Q: The target is the ADF-H domain of Drosophila melanogaster twinfilin.

Target sequence: EQLAKVFGKAKNGKFRVIKVSIENEQLSCGATAETKKDWERDYDKLIGPLLEKDVPCYILYRLDAKIPLGYSWLLISWTPDTASIRQKMVYASTKATLKTEFGSAYITEELHATTLDECTLEGYR

Starting binder: QSIETRFFTEVLDEFEEKYPGVEATENLLRRFFYSYLRANGISSDDLSEDEVERFFRRFLRFFRRRNQ

Backbone model:
């Protein structure tokens, strides 16, 4: 599904989490999951299973905090130590494009993670 | 545009966001550049100390050309 449509659906409440990857130098939707419980209960159930040990990605995760535009979102930049330096550079240099395409005003929290422990709810806190 | 050039552009953009209007001395740029690498998971497993310094020197050259 086209990434812009996924973002629109997510902002309307369809998705709790979006996994975004870079494919052929383009941002691509890798996975989505719908809301099950509140953001704290959904966190560990939905985020960790989307992460690949050797492959970077972005995670957009909807927090339940309200902002004038709707709900606030957390951006996780997952760049595992085992990823190649080229992949790390590609994801570092593409983050601004992702934020622009999703809408920077929606992203109120950012997390850069290189280990799985940093991607748990306990690690976020 | 090369991946290195895109990377350096992003580093400079984030530097200017963090230090708006601040004089960009070499020492400040170095500290920021090294911190930026760590924040993006680029560690001693990826680059030796000498390689990081050479990478910074390329960034510094990029920065100076843009601010000449």
């Amino acid at each position: 599904e086209q990434l812009a449509k996924v973002f629109g659906k997510a902002k309307n409440g369809k998705f709790r989490v979006i996994k975004v990857s870079i494919e052929n130098e383009q941002l691509s939707c890798g996975a989505t999951a719908e809301t099950k419980k509140d953001w704290e209960r959904d966190y560990d159930k939905l985020i960790g299973p989307l992460l690949e040990k050797d492959v970077p990605c972005y995670i957009l995760y909807r927090l339940d905090a309200k902002i004038p535009l709707g709900y606030s979102w957390l951006l996780i930049s997952w760049t595992p130590d085992t990823a190649s330096i080229r992949q790390k550079m590609v994801y570092a240099s593409t983050k601004a494009t992702l934020k622009t395409e999703f809408g920077s005003a929606y992203i109120t929290e950012e997390l850069h993670a290189t280990t799985l422990d940093e991607c748990t709810l306990e690690g976020y806190r | 545009q090369s991946i290195e050039t895109r990377f350096f552009t992003e580093v400079l953009d984030e530097f200017e966001e963090k230090y708006p209007g601040v004089e960009a001395t070499e020492n400040l740029l170095r500290r920021f550049f090294y911190s930026y690498l760590r924040a993006n998971g680029i560690s001693s497993d990826d680059l030796s100390e000498d390689e990081v310094e050479r990478f910074f020197r390329r960034f510094l050259r990029f920065f100076r050309r843009r601010n000449q």

A: All structures and binding effects here are computed, and would take experiments to confirm.

Q: What does G41E do in the binder's loop after helix 2?

A: It gives a predicted loss. G41 makes a backbone hydrogen bond to target K88, whereas the glutamate variant cannot be placed reliably on the target. The loop may need a backbone shape that glycine adopts more easily.

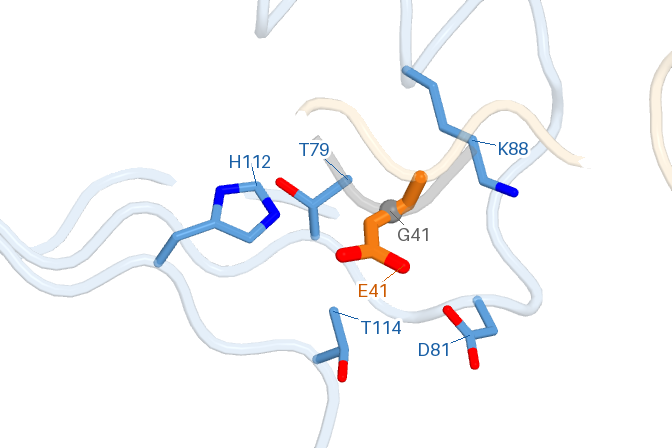
G41E with target T79, D81, K88, H112 and T114, showing the old residue in gray, the new in orange and the target's in blue. Throughout, dashed lines are the polar contacts of just the one model drawn; the discussion ignores those that don't recur across predictions.

Q: And F55I, in helix 3?

A: The modelled interface deteriorates. F55 rests against target M89, and with isoleucine the binding arrangement becomes uncertain. Both residues are hydrophobic, so shape may matter: isoleucine is shorter and branches close to the backbone.

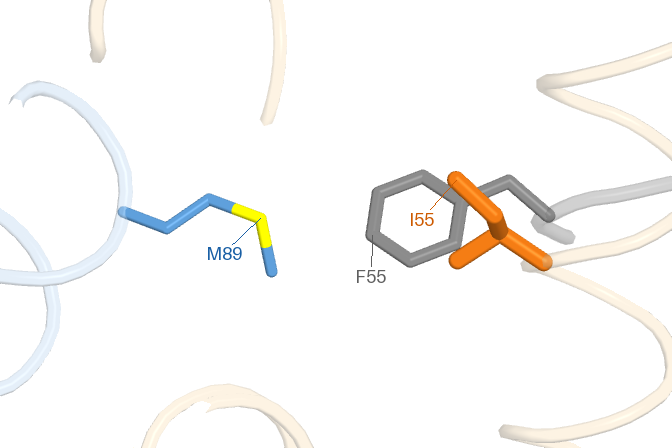
F55I beside target M89.

Q: How does N40D, in helix 2, fare?

A: It is predicted to be severely damaging. N40 lies against target A92, while the aspartate variant has no dependable placement. The side chains are similar in size, which suggests a cost from burying a charge or losing the amide's hydrogen bond donor.

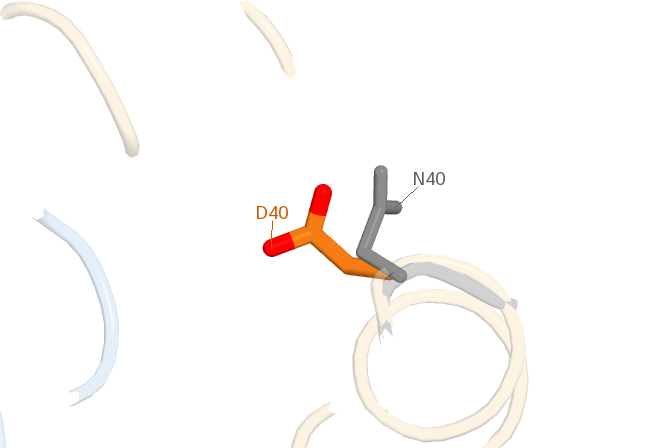
N40D, with the old binder overlaid on the new pose and no target residue near enough to draw.

Q: What about A39L+I42F, in helix 2 and the following loop?

A: This is probably a predicted loss, so the start remains the best design so far. Binder position 39 only grazes target H112 either way. F42 keeps isoleucine's contacts with target I85 and K88 and adds M89. Binder R6 gains a salt bridge to target E25, but binder D46 comes away from target I85. The added bulk may shift the loop, though neither replacement can be blamed alone.

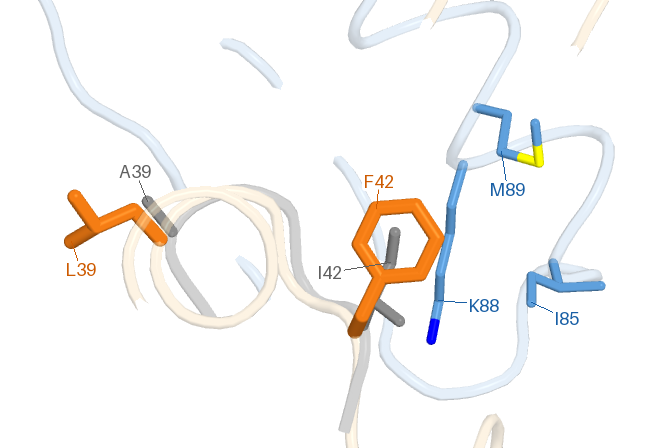
I42F+A39L with target I85, K88 and M89.

Q: What comes of I3L, in helix 1?

A: A predicted gain, and it is carried forward. I3 contacts target M89 and V90; leucine keeps both and also reaches R86. Its branch lies farther from the backbone, which may fit this patch better, and it generally suits helices well.

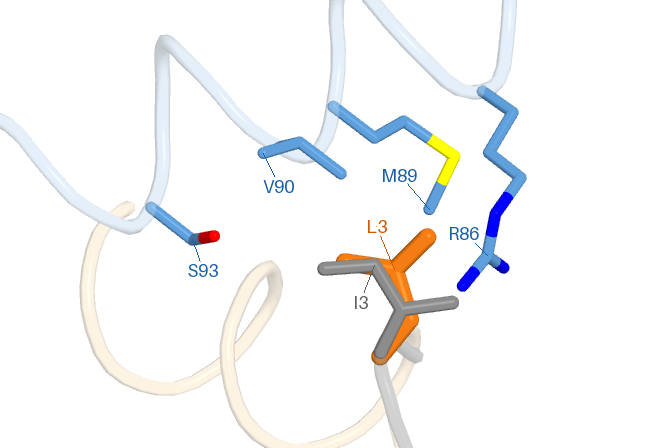
I3L with target R86, M89, V90 and S93.

Q: What happens with Y36F, in helix 2?

A: The modelled interface improves, so F36 joins L3. Either ring sits against target A92, and binder F7 now gains a backbone hydrogen bond to target S93. Removing the hydroxyl may let the ring settle more comfortably beside the nonpolar alanine.

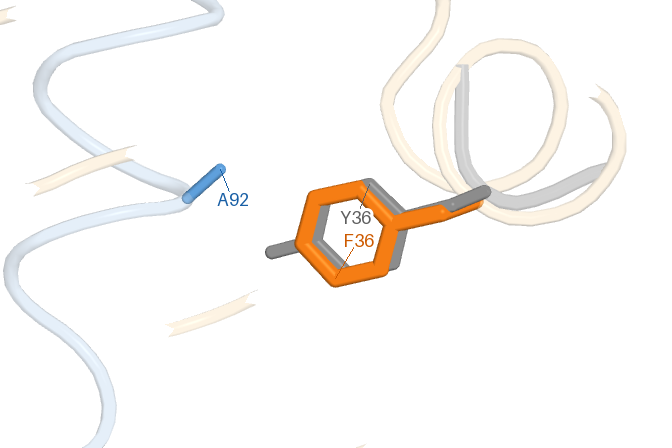
Y36F beside target A92.

Q: How does A39G, in the same helix, compare?

A: It is predicted to be tolerated, with essentially no change, and is not kept. In the best design so far, A39 presses against target H112. Glycine only brushes target T79 and H112, while binder E10 gains contact with target S93. These small shifts may cancel out.

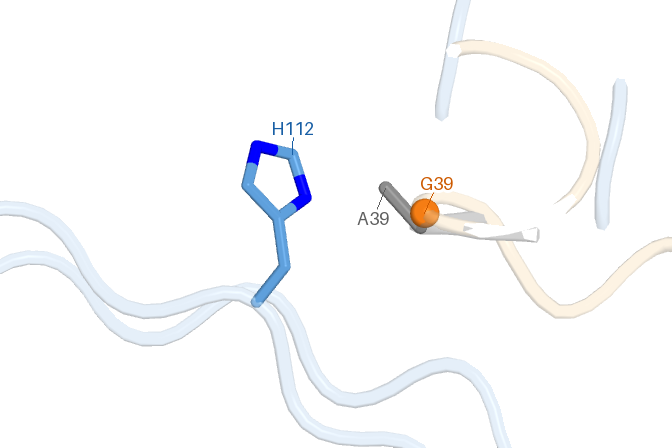
A39G beside target H112.

Q: And F7S+F55Y, in helices 1 and 3?

A: That step brings a large predicted loss. Binder F7 covers target M89 and A92 and bonds to S93, while binder F55 also meets target M89. With both replaced, no trustworthy arrangement emerges. Serine removes a broad hydrophobic surface and tyrosine adds a polar group, but their effects cannot be separated.

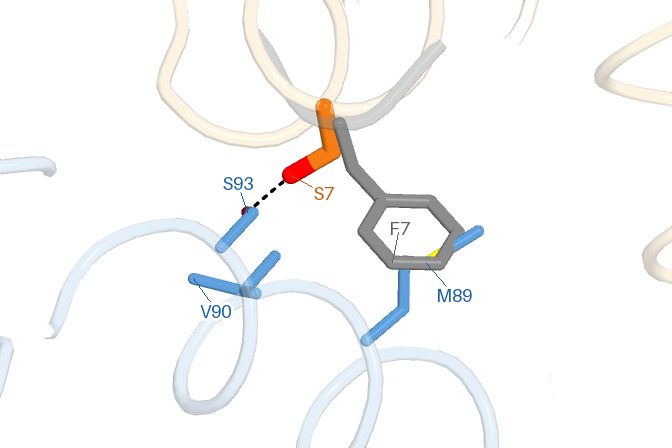
F7S with target M89, V90 and S93, the old binder overlaid on the new pose.

Q: What does E10A+A39G do, in helices 1 and 2?

A: The modelled interface improves slightly, and both replacements are kept. Binder E10 skims target A92, S93, K95 and A96, and alanine skims only A92 and S93. At binder position 39, firm contact with target H112 gives way to light contact with H112 and T114. Since A39G alone is neutral, the benefit plausibly comes from E10A or the pairing. The contacts do not explain it, though alanine may steady helix 1.

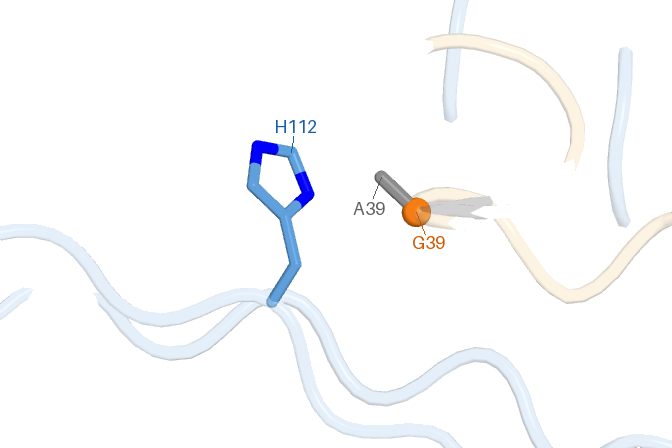
A39G, from E10A+A39G, beside target H112.

Q: What about D13E, in helix 1?

A: The prediction is about the same, so D13 stays. Aspartate has no consistent contact with the target, and the longer glutamate just reaches target A96. Keeping the same charge at the rim apparently matters little.

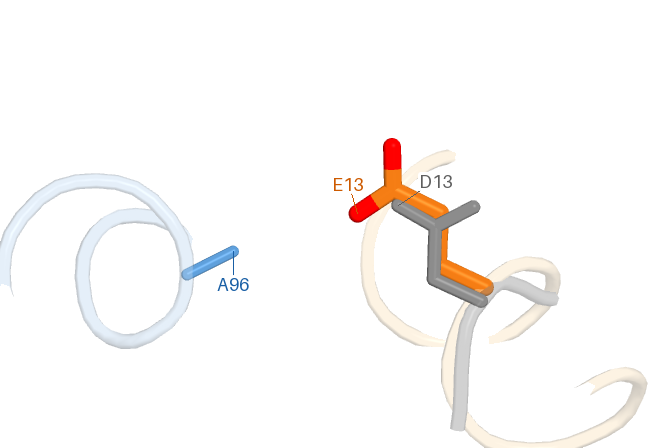
D13E beside target A96.

Q: How does D45R+F55M fare, in the loop and helix 3?

A: It is predicted to be slightly advantageous, and both are carried forward. Binder D45 has no lasting target contact, whereas arginine lightly touches target D81 and T82. M55 meets target M89 more faintly than phenylalanine does. Binder D46 gains packing against target K88, and binder I42 loses it against target I85. A positive charge in place of a negative one near target D81 may help, but neither replacement is tested alone.

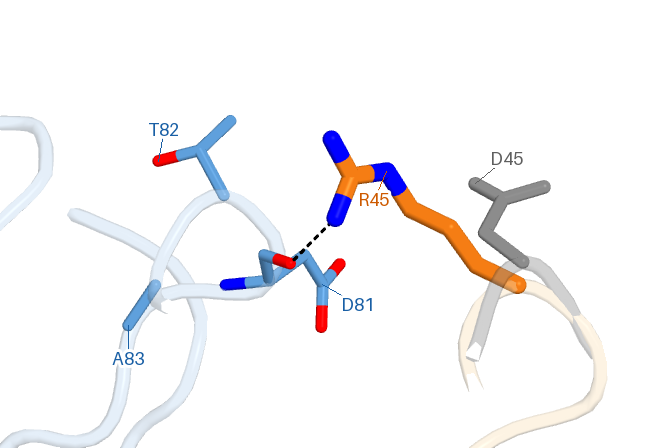
D45R with target D81, T82 and A83.

Q: And D46Y, next along the loop?

A: The modelled interface deteriorates sharply. D46 lies against target I85 and K88 and forms a salt bridge with that lysine. Tyrosine keeps the I85 contact, leans on target D81 and hydrogen bonds to its backbone, but gives up the bridge. Binder N40 gains a backbone hydrogen bond to target T79, while binder L47 leaves target I85. The new bonds seem a poor trade for the charge pair and loop packing.

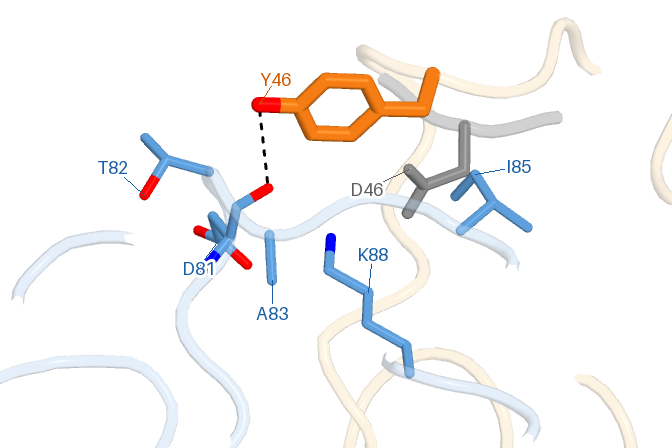
D46Y with target D81, T82, A83, I85 and K88.

Q: What follows from F7N, in helix 1?

A: A predicted loss. The ring's contacts with target M89 and A92 disappear, as does the backbone bond to S93. The binder sits differently, with asparagine against target S93 and T94 and hydrogen bonded to T94 and T97. This suggests that the hydrophobic ring helps set the binder's orientation.

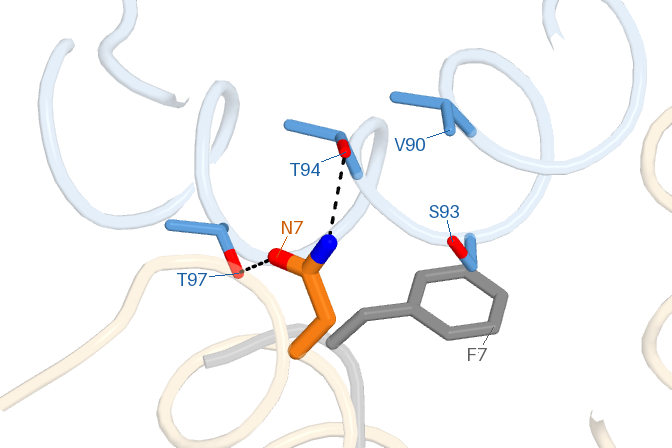
F7N with target V90, S93, T94 and T97, the old binder overlaid on the new pose.

Q: How about E4F, also in helix 1?

A: It is predicted to be damaging and is dropped. E4 hardly reaches target M89, while phenylalanine rests against it. Binder I42 regains target I85, but binder D46 loses its packing against target K88. The contacts give no clear cause; the shift in the loop or the loss of a surface charge may outweigh the added packing.

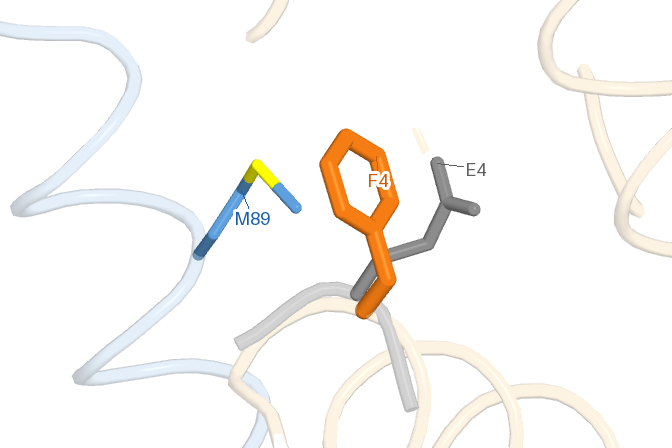
E4F beside target M89.

Q: Which design is best overall?

A: The one carrying I3L+E10A+Y36F+A39G+D45R+F55M. It shows a large predicted gain over the start, and its interface is modelled with confidence.

Final binder: QSLETRFFTAVLDEFEEKYPGVEATENLLRRFFYSFLRGNGISSRDLSEDEVERMFRRFLRFFRRRNQ

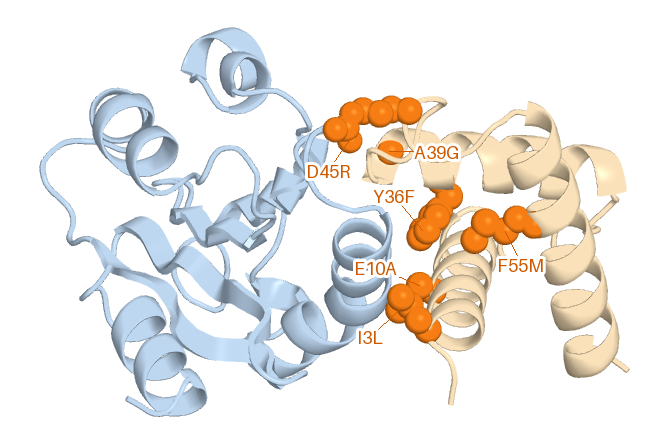
The whole final complex, with the target pale blue, the binder pale orange and side chains that differ from the start as orange spheres.

Q: What does this target want from a binder?

A: The predictions favor hydrophobic cover along the target helix from I85 to S93. Binder L3 meets target R86, M89 and V90, binder F7 meets target M89, A92 and S93, and binder F36 and the neutral N40 sit against target A92. Binder position 55 accepts phenylalanine or, at least alongside R45, methionine.

Around the binder's loop, they favor G41 for its backbone bond to target K88, I42 against that lysine, an acidic D46 to pair with it, and L47 against target I85. In the final model, binder G39 also makes a backbone hydrogen bond to target H112, and binder E14 forms a salt bridge with target K95. Binder R6 lies near target R86, a possible repulsion that no step tests.

In the binder, the predictions disfavor acidic residues at 40 and 41, a small polar residue at 7, isoleucine at 55, and aromatic rings at 4 and 46, and probably enlarging 39 and 42 together. They favor preserving the fit around target K88, M89 and A92 over simply adding contacts.